# Side-chain edits in a minibinder against ClpS

The target is the ATP-dependent Clp protease adapter protein ClpS from Cyanobacteriota.

Target sequence: MALVCFGIDKFPDHCNFVNGGDGSVSTQTVEKTSTNRKLAPRYRVLLHNDDYNPMEYVVQVLMSTVPGLTQPQAVSIMMEAHTNGLALVITCALEHAEFYCETLKNHGLTSTIEPDE

Starting binder sequence: YNEEILRLMREELERLKREAKKMSKKEVFLQFFTLMLLMAQMKKYFPLTKKQARKLHKIMKDTYEFLKEYLKKHGASPIEKKILKYMKRVTNQ

A model of the two together, with the target as the first chain:
Amino acid sequence: MALVCFGIDKFPDHCNFVNGGDGSVSTQTVEKTSTNRKLAPRYRVLLHNDDYNPMEYVVQVLMSTVPGLTQPQAVSIMMEAHTNGLALVITCALEHAEFYCETLKNHGLTSTIEPDE
Amino acid sequence: YNEEILRLMREELERLKREAKKMSKKEVFLQFFTLMLLMAQMKKYFPLTKKQARKLHKIMKDTYEFLKEYLKKHGASPIEKKILKYMKRVTNQ
Repeated sequence: MALVCFGIDKFPDHCNFVNGGDGSVSTQTVEKTSTNRKLAPRYRVLLHNDDYNPMEYVVQVLMSTVPGLTQPQAVSIMMEAHTNGLALVITCALEHAEFYCETLKNHGLTSTIEPDE
Repeated sequence: YNEEILRLMREELERLKREAKKMSKKEVFLQFFTLMLLMAQMKKYFPLTKKQARKLHKIMKDTYEFLKEYLKKHGASPIEKKILKYMKRVTNQ
């Protein structure tokens, strides 16, 4: 956990077990909610490639939108969207997915949701 | 307090430089871009003495120069060029 003491812990204090030091290229973003999440309908929030917005803005918006998303995770999501056209942001209940998707769109990003099946 | 953060940032840069040859190109850019973003935030939002600002600038420049030389050796994709361009911009601001 090399650089977490610097300002990062001023943002969502829900560090969803995701250790930013892993360097994982696929997002393992997991919303920290109690119990039995897998029994409720789940939706994937997707970020699409964005050649219009500056990369640092995309990272900032992701971190401000999704609670517990760390800076390394946001960078990884942004890079994946740029490389593959599409990246998974988070999987969560429909109401949260709709909120995150709308919030991302309100900040000028391109986002969609789809059932996690 | 700023001095400890600067020390940690320098240590992280040196660690990343040592480990870069064991990492994929994608991981190198993820780690170096992430570090540069943190330094840019410190430059923008922290009250730094002149000495501290010079230290931070030096770390940022060294980070940029390492990644620039890394690209000459390994080639550059469009996203990697964008990242390097960003890093040059924030280092010089």

Every structure here, like every gain, loss or lack of change, is computed rather than measured.

## Helices 4 and 2, opposite target Met55 and Gln71

Candidate 1 has glutamate in place of Lys82, a residue on binder helix 4 that rests against target Met55. It ranks far lower than the starting design, which is kept. The variant has no reliable placement on the target. Reversing the charge may create repulsion, since the target's Asp50 and Asp51 lie nearby.

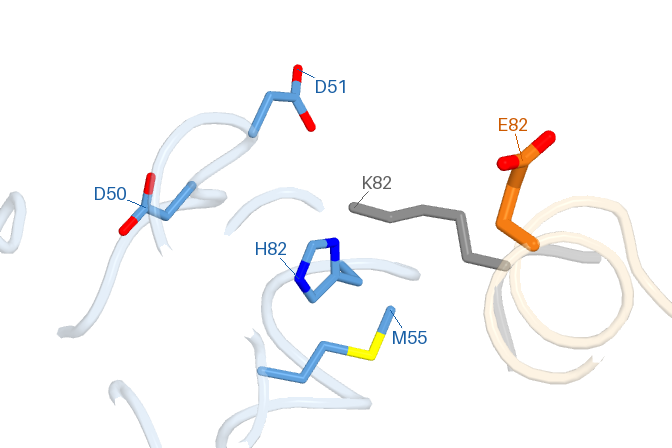
Glutamate (orange) in place of binder Lys82 (gray), with target Asp50, Asp51, Met55 and His82 in blue. Here and below, any dashes link polar atoms that lie close in one sampled model; the discussion ignores those that don't recur across predictions.

Candidate 2 puts leucine in place of Gln41 on binder helix 2, where the glutamine only grazes target Gln71. Predicted binding is greatly reduced. No dependable complex emerges, and so light a contact hardly explains the loss, although the site may prefer a polar side chain.

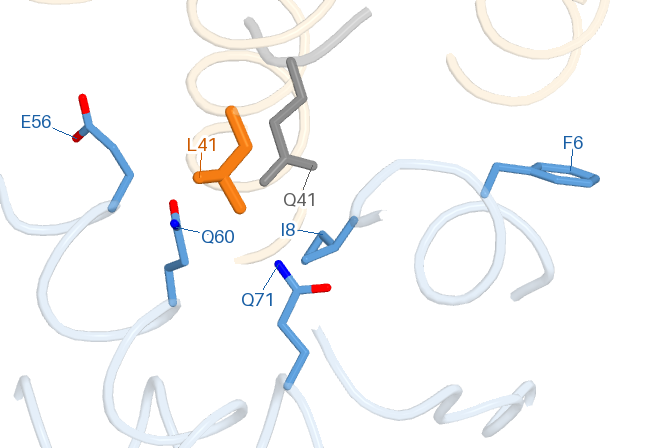
Leucine in place of binder Gln41, with target Phe6, Ile8, Gln60 and Gln71.

One turn earlier on that helix, candidate 3 has tyrosine in place of Leu37, which lies against target Gln71. The predicted effect is negative, and leucine stays. The binder's position becomes uncertain, perhaps because a rigid aromatic ring needs more room than this site offers.

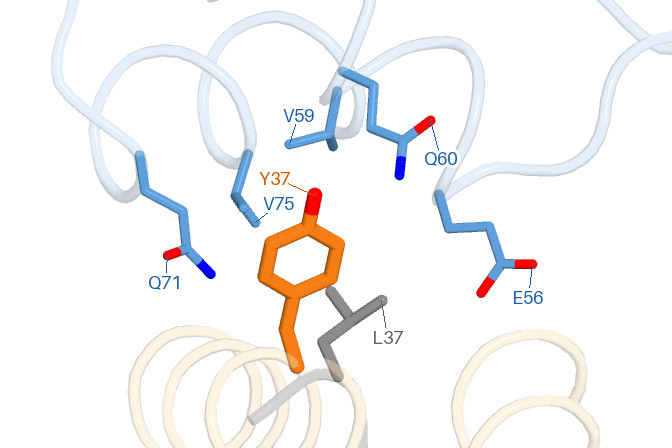
Tyrosine in place of binder Leu37, with target Glu56, Val59, Gln71 and Val75.

## The binder's N-terminus and helices 4 and 1

Candidate 4 has serine in place of Tyr1, at the binder's N-terminus, which makes no lasting contact with the target. It ranks higher and becomes the best design so far, so Ser1 is carried forward. Serine has no stable partner either, but the binder sits differently on the target. Local contacts do not explain the gain.

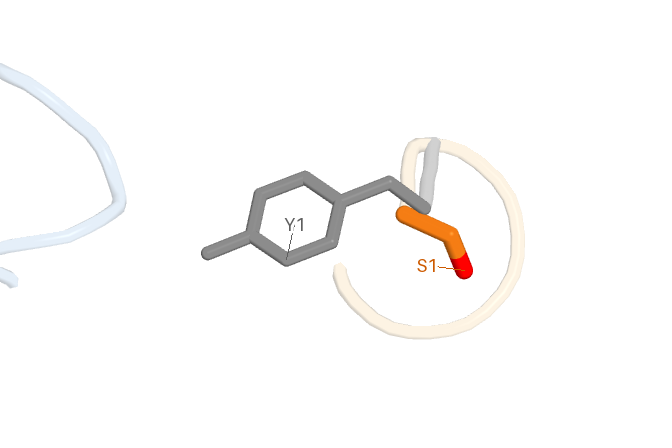
Serine in place of binder Tyr1, with no target residue close enough to draw.

Candidate 5 puts arginine in place of Tyr86, a helix 4 residue that leans on target Glu56. The predicted effect is strongly negative relative to the best design so far. Arginine could in principle pair with that glutamate, but no convincing bound arrangement appears. The broad tyrosine ring probably supplies packing that a flexible, charged chain cannot.

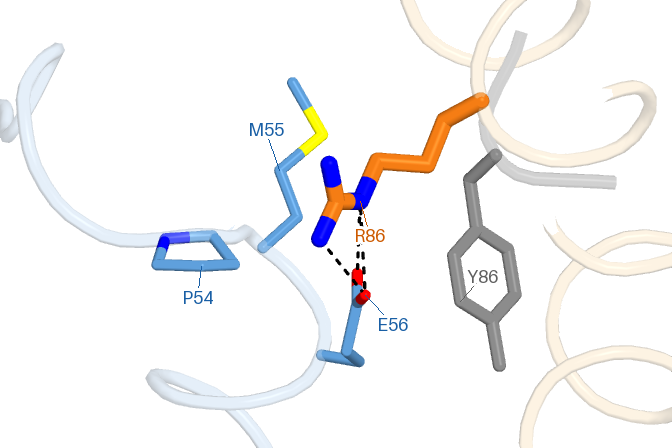
Arginine in place of binder Tyr86, with target Pro54, Met55 and Glu56.

On binder helix 1, candidate 6 has leucine in place of Glu12, which has no consistent target partner. It ranks far lower and is set aside. The model cannot place this variant with confidence. Trading a charge for a hydrophobic group might disturb the binder's own surface.

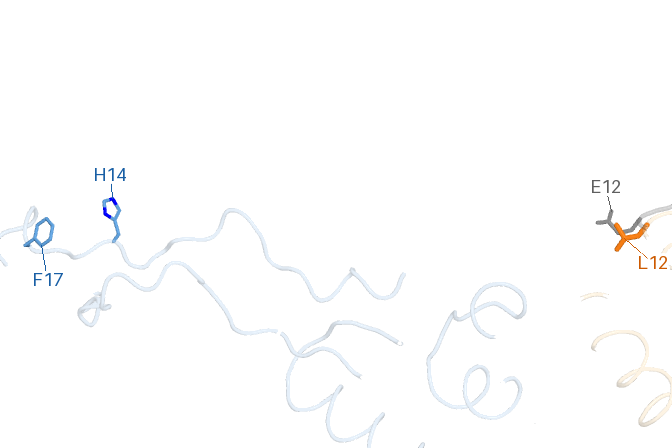
Leucine in place of binder Glu12, with target His14 and Phe17.

Candidate 7 puts alanine in place of Glu12, the same unpartnered binder residue. Predicted binding falls sharply, so glutamate stays. Ala12 makes no persistent target contact, leaving the loss without a direct explanation. Because a small and a large nonpolar residue both fare badly, the missing carboxylate is a likelier cause than size.

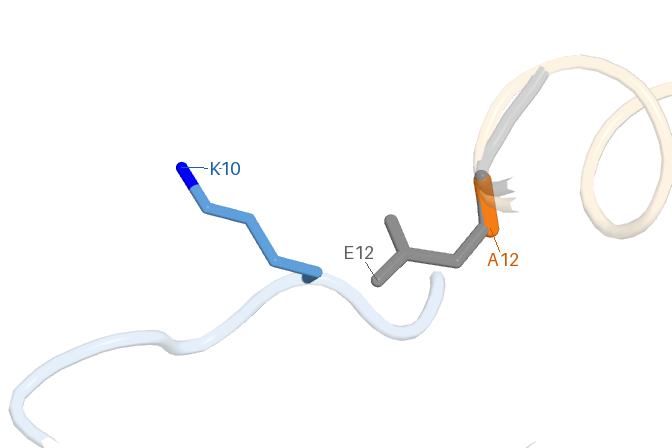
Alanine in place of binder Glu12, with target Lys10.

Candidate 8 has asparagine in place of Ile79, which sits on binder helix 4 against target His82. The predicted effect is negative and large. No trustworthy docking remains. With target methionines close by, this patch probably suits a hydrocarbon better than an amide that needs hydrogen-bond partners.

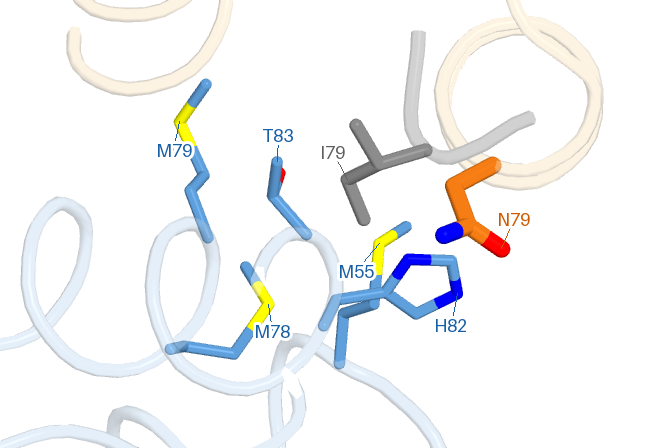
Asparagine in place of binder Ile79, with target Met55, Met78, Met79 and His82.

Back on helix 1, candidate 9 has tyrosine in place of Arg15, which does not regularly touch the target. It ranks lower than the best design so far. The binder moves, and the new ring meets target His14. That added contact apparently does not repay the loss of arginine or the change in position.

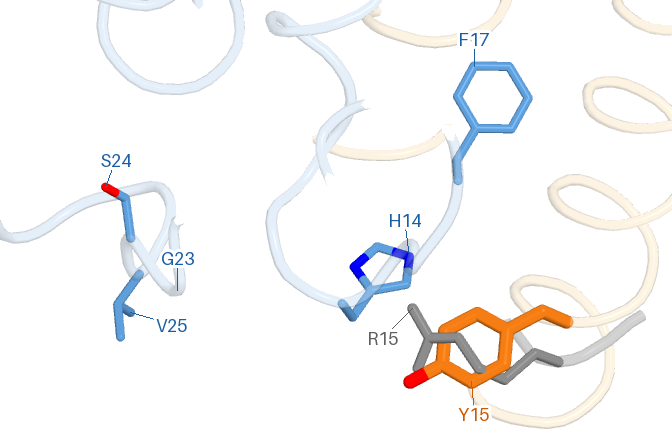
Tyrosine in place of binder Arg15, with target His14, Phe17 and Val25.

Candidate 10 puts threonine in place of Arg15, again replacing a binder side chain with no fixed target partner. Predicted binding is reduced, and arginine is retained. The binder shifts without Thr15 gaining a stable contact. Both replacements remove a positive charge, which may help indirectly, for example by balancing the glutamates along helix 1.

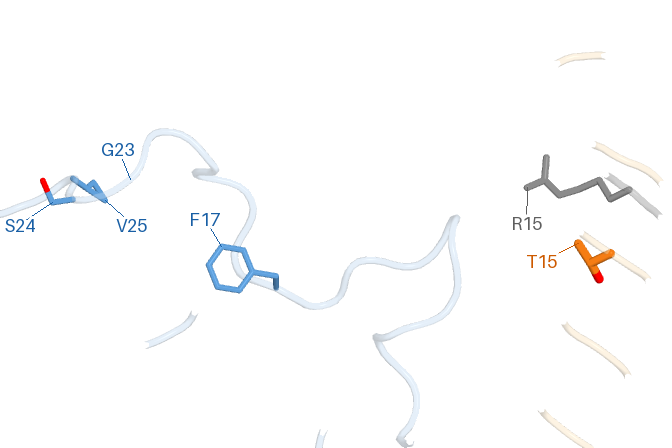
Threonine in place of binder Arg15, with target Phe17, Gly23, Ser24 and Val25.

## Along binder helix 2

Candidate 11 has methionine in place of Gln41, which has no sustained target contact in the best design so far. It ranks far lower. As with leucine here, the bound arrangement is uncertain. Methionine is flexible and close to glutamine in length, which suggests that the polar amide matters more than shape.

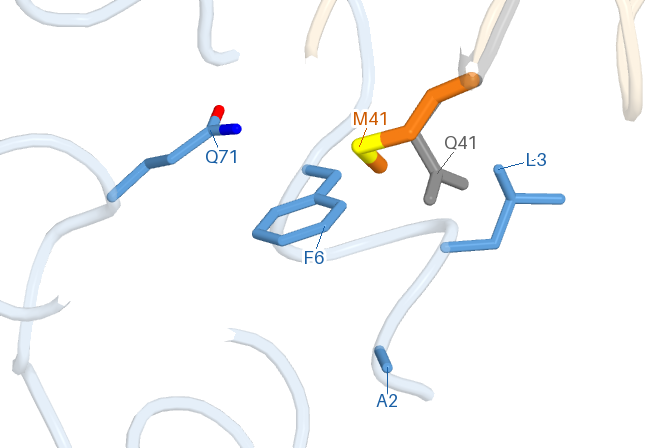
Methionine in place of binder Gln41, with target Ala2, Leu3, Phe6 and Gln71.

Candidate 12 puts phenylalanine in place of Leu35, a binder residue without a regular target partner. Predicted binding is essentially unchanged, and the edit is not carried forward. The binder adjusts its position, but the ring finds no lasting contact. This site seems to have room for extra bulk and little use for it.

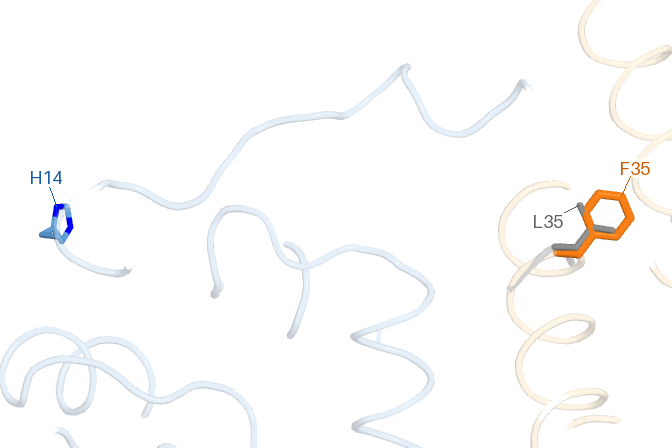
Phenylalanine in place of binder Leu35, with target His14.

Candidate 13 has tryptophan in place of Phe33, whose ring nestles among target Met55, Val75 and Met78. The predicted effect is strongly negative. The variant cannot be docked reliably. Phenylalanine probably fills this hydrophobic pocket already, so the larger indole would push the partners apart.

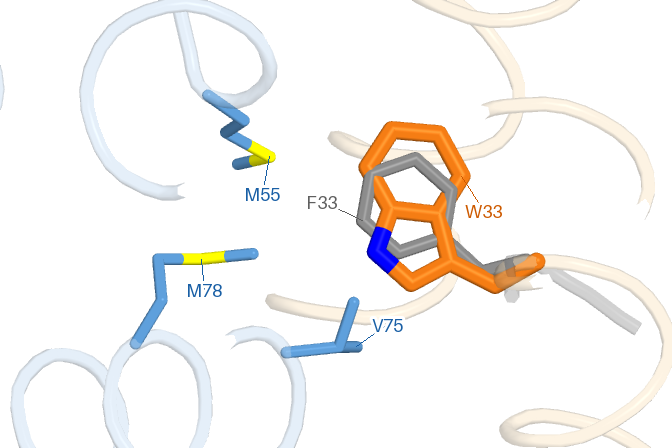
Tryptophan in place of binder Phe33, with target Met55, Val75 and Met78.

Candidate 14 puts glutamine in place of Leu38, which touches target Phe11 and Gln71. Predicted binding is improved, and Gln38 joins Ser1 in the best design so far. The new side chain gives up Phe11 and forms a hydrogen bond to Gln71. An amide can both donate and accept such bonds, which plausibly makes it a better match for the target's glutamine.

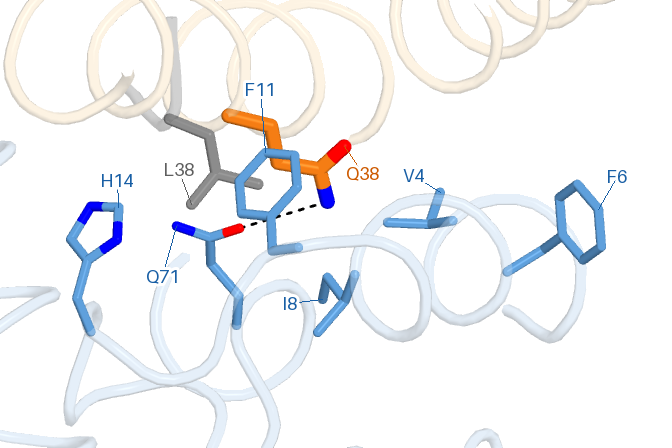
Glutamine in place of binder Leu38, with target Phe6, Ile8, Phe11 and Gln71.

Candidate 15 has lysine in place of Gln41, which now brushes target Gln71. It ranks lower, so glutamine stays. The binder shifts, Lys41 just reaches target Ile8, and a contact that binder Glu12 has acquired with target Leu3 disappears. Taken with leucine and methionine, this suggests that position 41 prefers a side chain that is polar but uncharged.

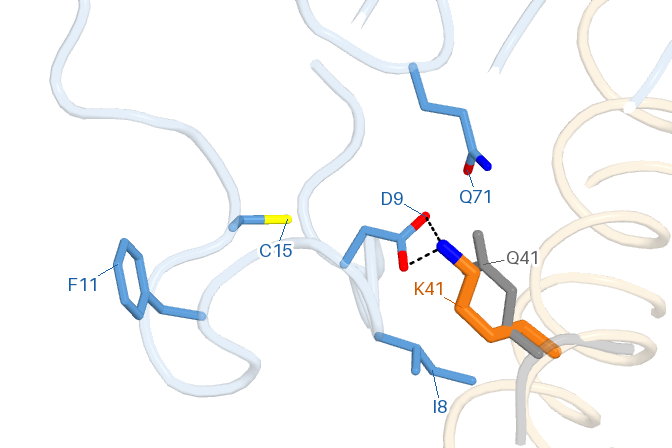
Lysine in place of binder Gln41, with target Ile8, Asp9, Phe11 and Gln71.

## Around target Met55, Met79 and His82

Candidate 16 puts arginine in place of Lys82, the binder residue resting on target Met55. The predicted effect is about neutral, and lysine is kept. Arginine preserves that packing and adds a hydrogen bond to the backbone of target Asn53, while binder Glu12 loses target Leu3. Given the result with glutamate, a long, positively charged side chain seems to be what counts.

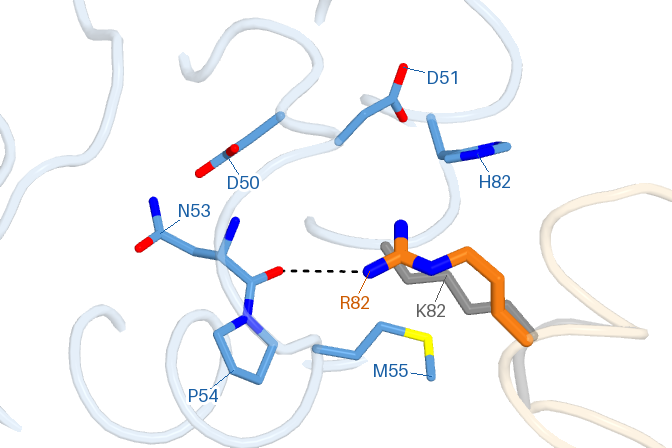
Arginine in place of binder Lys82, with target Asp50, Asp51, Asn53 and Met55.

Candidate 17 has alanine in place of Ile79, the binder's contact with target His82. It ranks far lower. Alanine still touches His82, binder Gln41 gains a hydrogen bond to target Gln71, and binder Lys82 leaves target Met55 for a salt bridge with target Asp51. However, binder Leu37 loses target Gln71, and binder Arg89 loses its salt bridge to target Glu56. Alanine and asparagine both lack isoleucine's nonpolar bulk, which may be needed to seat helix 4.

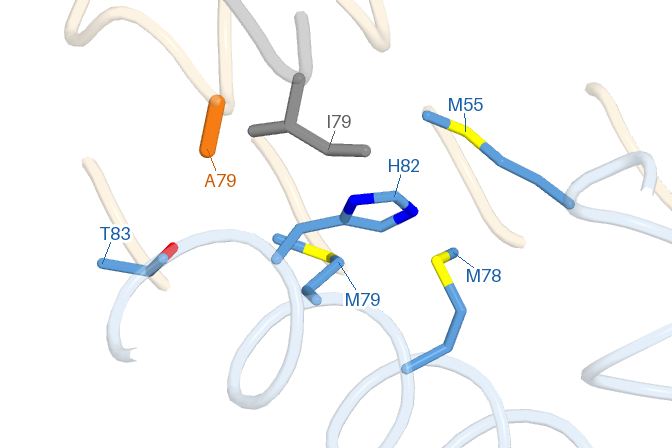
Alanine in place of binder Ile79, with target Met55, Met79, His82 and Thr83.

Candidate 18 puts valine in place of Leu30, which reaches from binder helix 2 to target Pro72, Val75, Ser76 and Met79. Predicted binding is greatly improved, making this the best design so far. Val30 keeps those partners except Met79, and the binder resettles so that its Ile79 meets target Met79 and its Tyr86 meets target Met55. Binder Glu12 and Arg89 lose their links to target Leu3 and Glu56, respectively. Branching next to the backbone, rather than farther out as in leucine, may let helix 4 fit more snugly against the methionines.

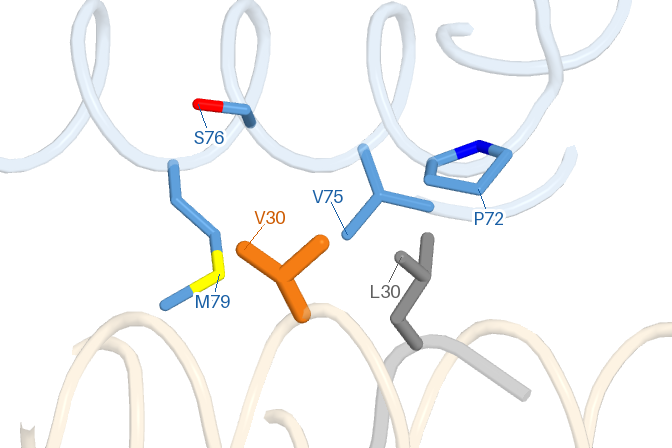
Valine in place of binder Leu30, with target Pro72, Val75, Ser76 and Met79.

Candidate 19 has isoleucine in place of Val30, which contacts target Pro72, Val75 and Ser76. It ranks about level, so valine remains. Isoleucine touches the same residues despite a shift in the binder's position. It has leucine's size but valine's beta-branching, which points to shape rather than volume as the advantage here.

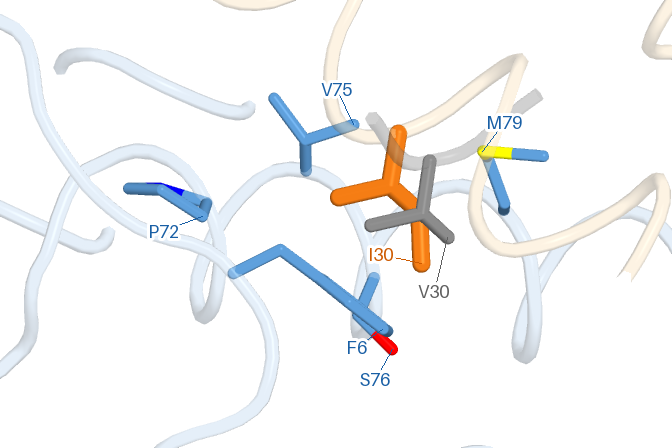
Isoleucine in place of binder Val30, with target Pro72, Val75, Ser76 and Met79.

## The whole interface

The best design overall is candidate 18, with serine in place of Tyr1, valine in place of Leu30 and glutamine in place of Leu38. It ranks far higher than the start, and its interface is predicted with confidence.

Final binder sequence: SNEEILRLMREELERLKREAKKMSKKEVFVQFFTLMLQMAQMKKYFPLTKKQARKLHKIMKDTYEFLKEYLKKHGASPIEKKILKYMKRVTNQ

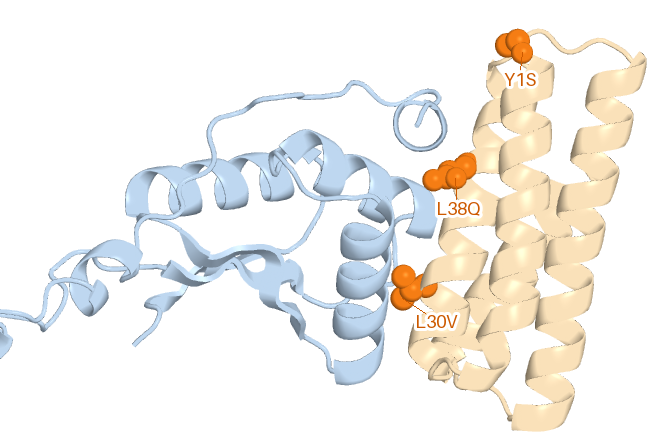
The final complex, with the target in pale blue, the binder in pale orange and the side chains that differ from the start as orange spheres.

The predictions favor closely fitted nonpolar side chains over the target's Met55, Pro72, Val75, Met78 and Met79. On binder helix 2, that means phenylalanine at 33 and a beta-branched valine or isoleucine at 30. On helix 4, it means isoleucine at 79, reaching target Met79 and His82, and tyrosine at 86, spanning target Met55 and Glu56. Binder Phe29, Thr34 and Ile83 extend this surface, Ile5 touches target Ala2, and Lys26 forms a salt bridge with target Glu80, though no edit tests these positions.

Around that core, the predictions favor lysine or arginine at binder position 82, near the target's aspartates, and glutamine at 38 to hydrogen-bond with target Gln71. They also favor keeping binder Leu37 and Gln41, which end up against target Glu56 and Phe6, respectively. Binder Ser1, Glu12 and Arg15 are preferred for reasons the contacts do not reveal.

The changes to avoid, because they reduce predicted binding, are bulkier rings at binder positions 33 and 37, a small or polar residue at 79, a negative charge at 82, arginine at 86, and a hydrophobic or positively charged residue at 41.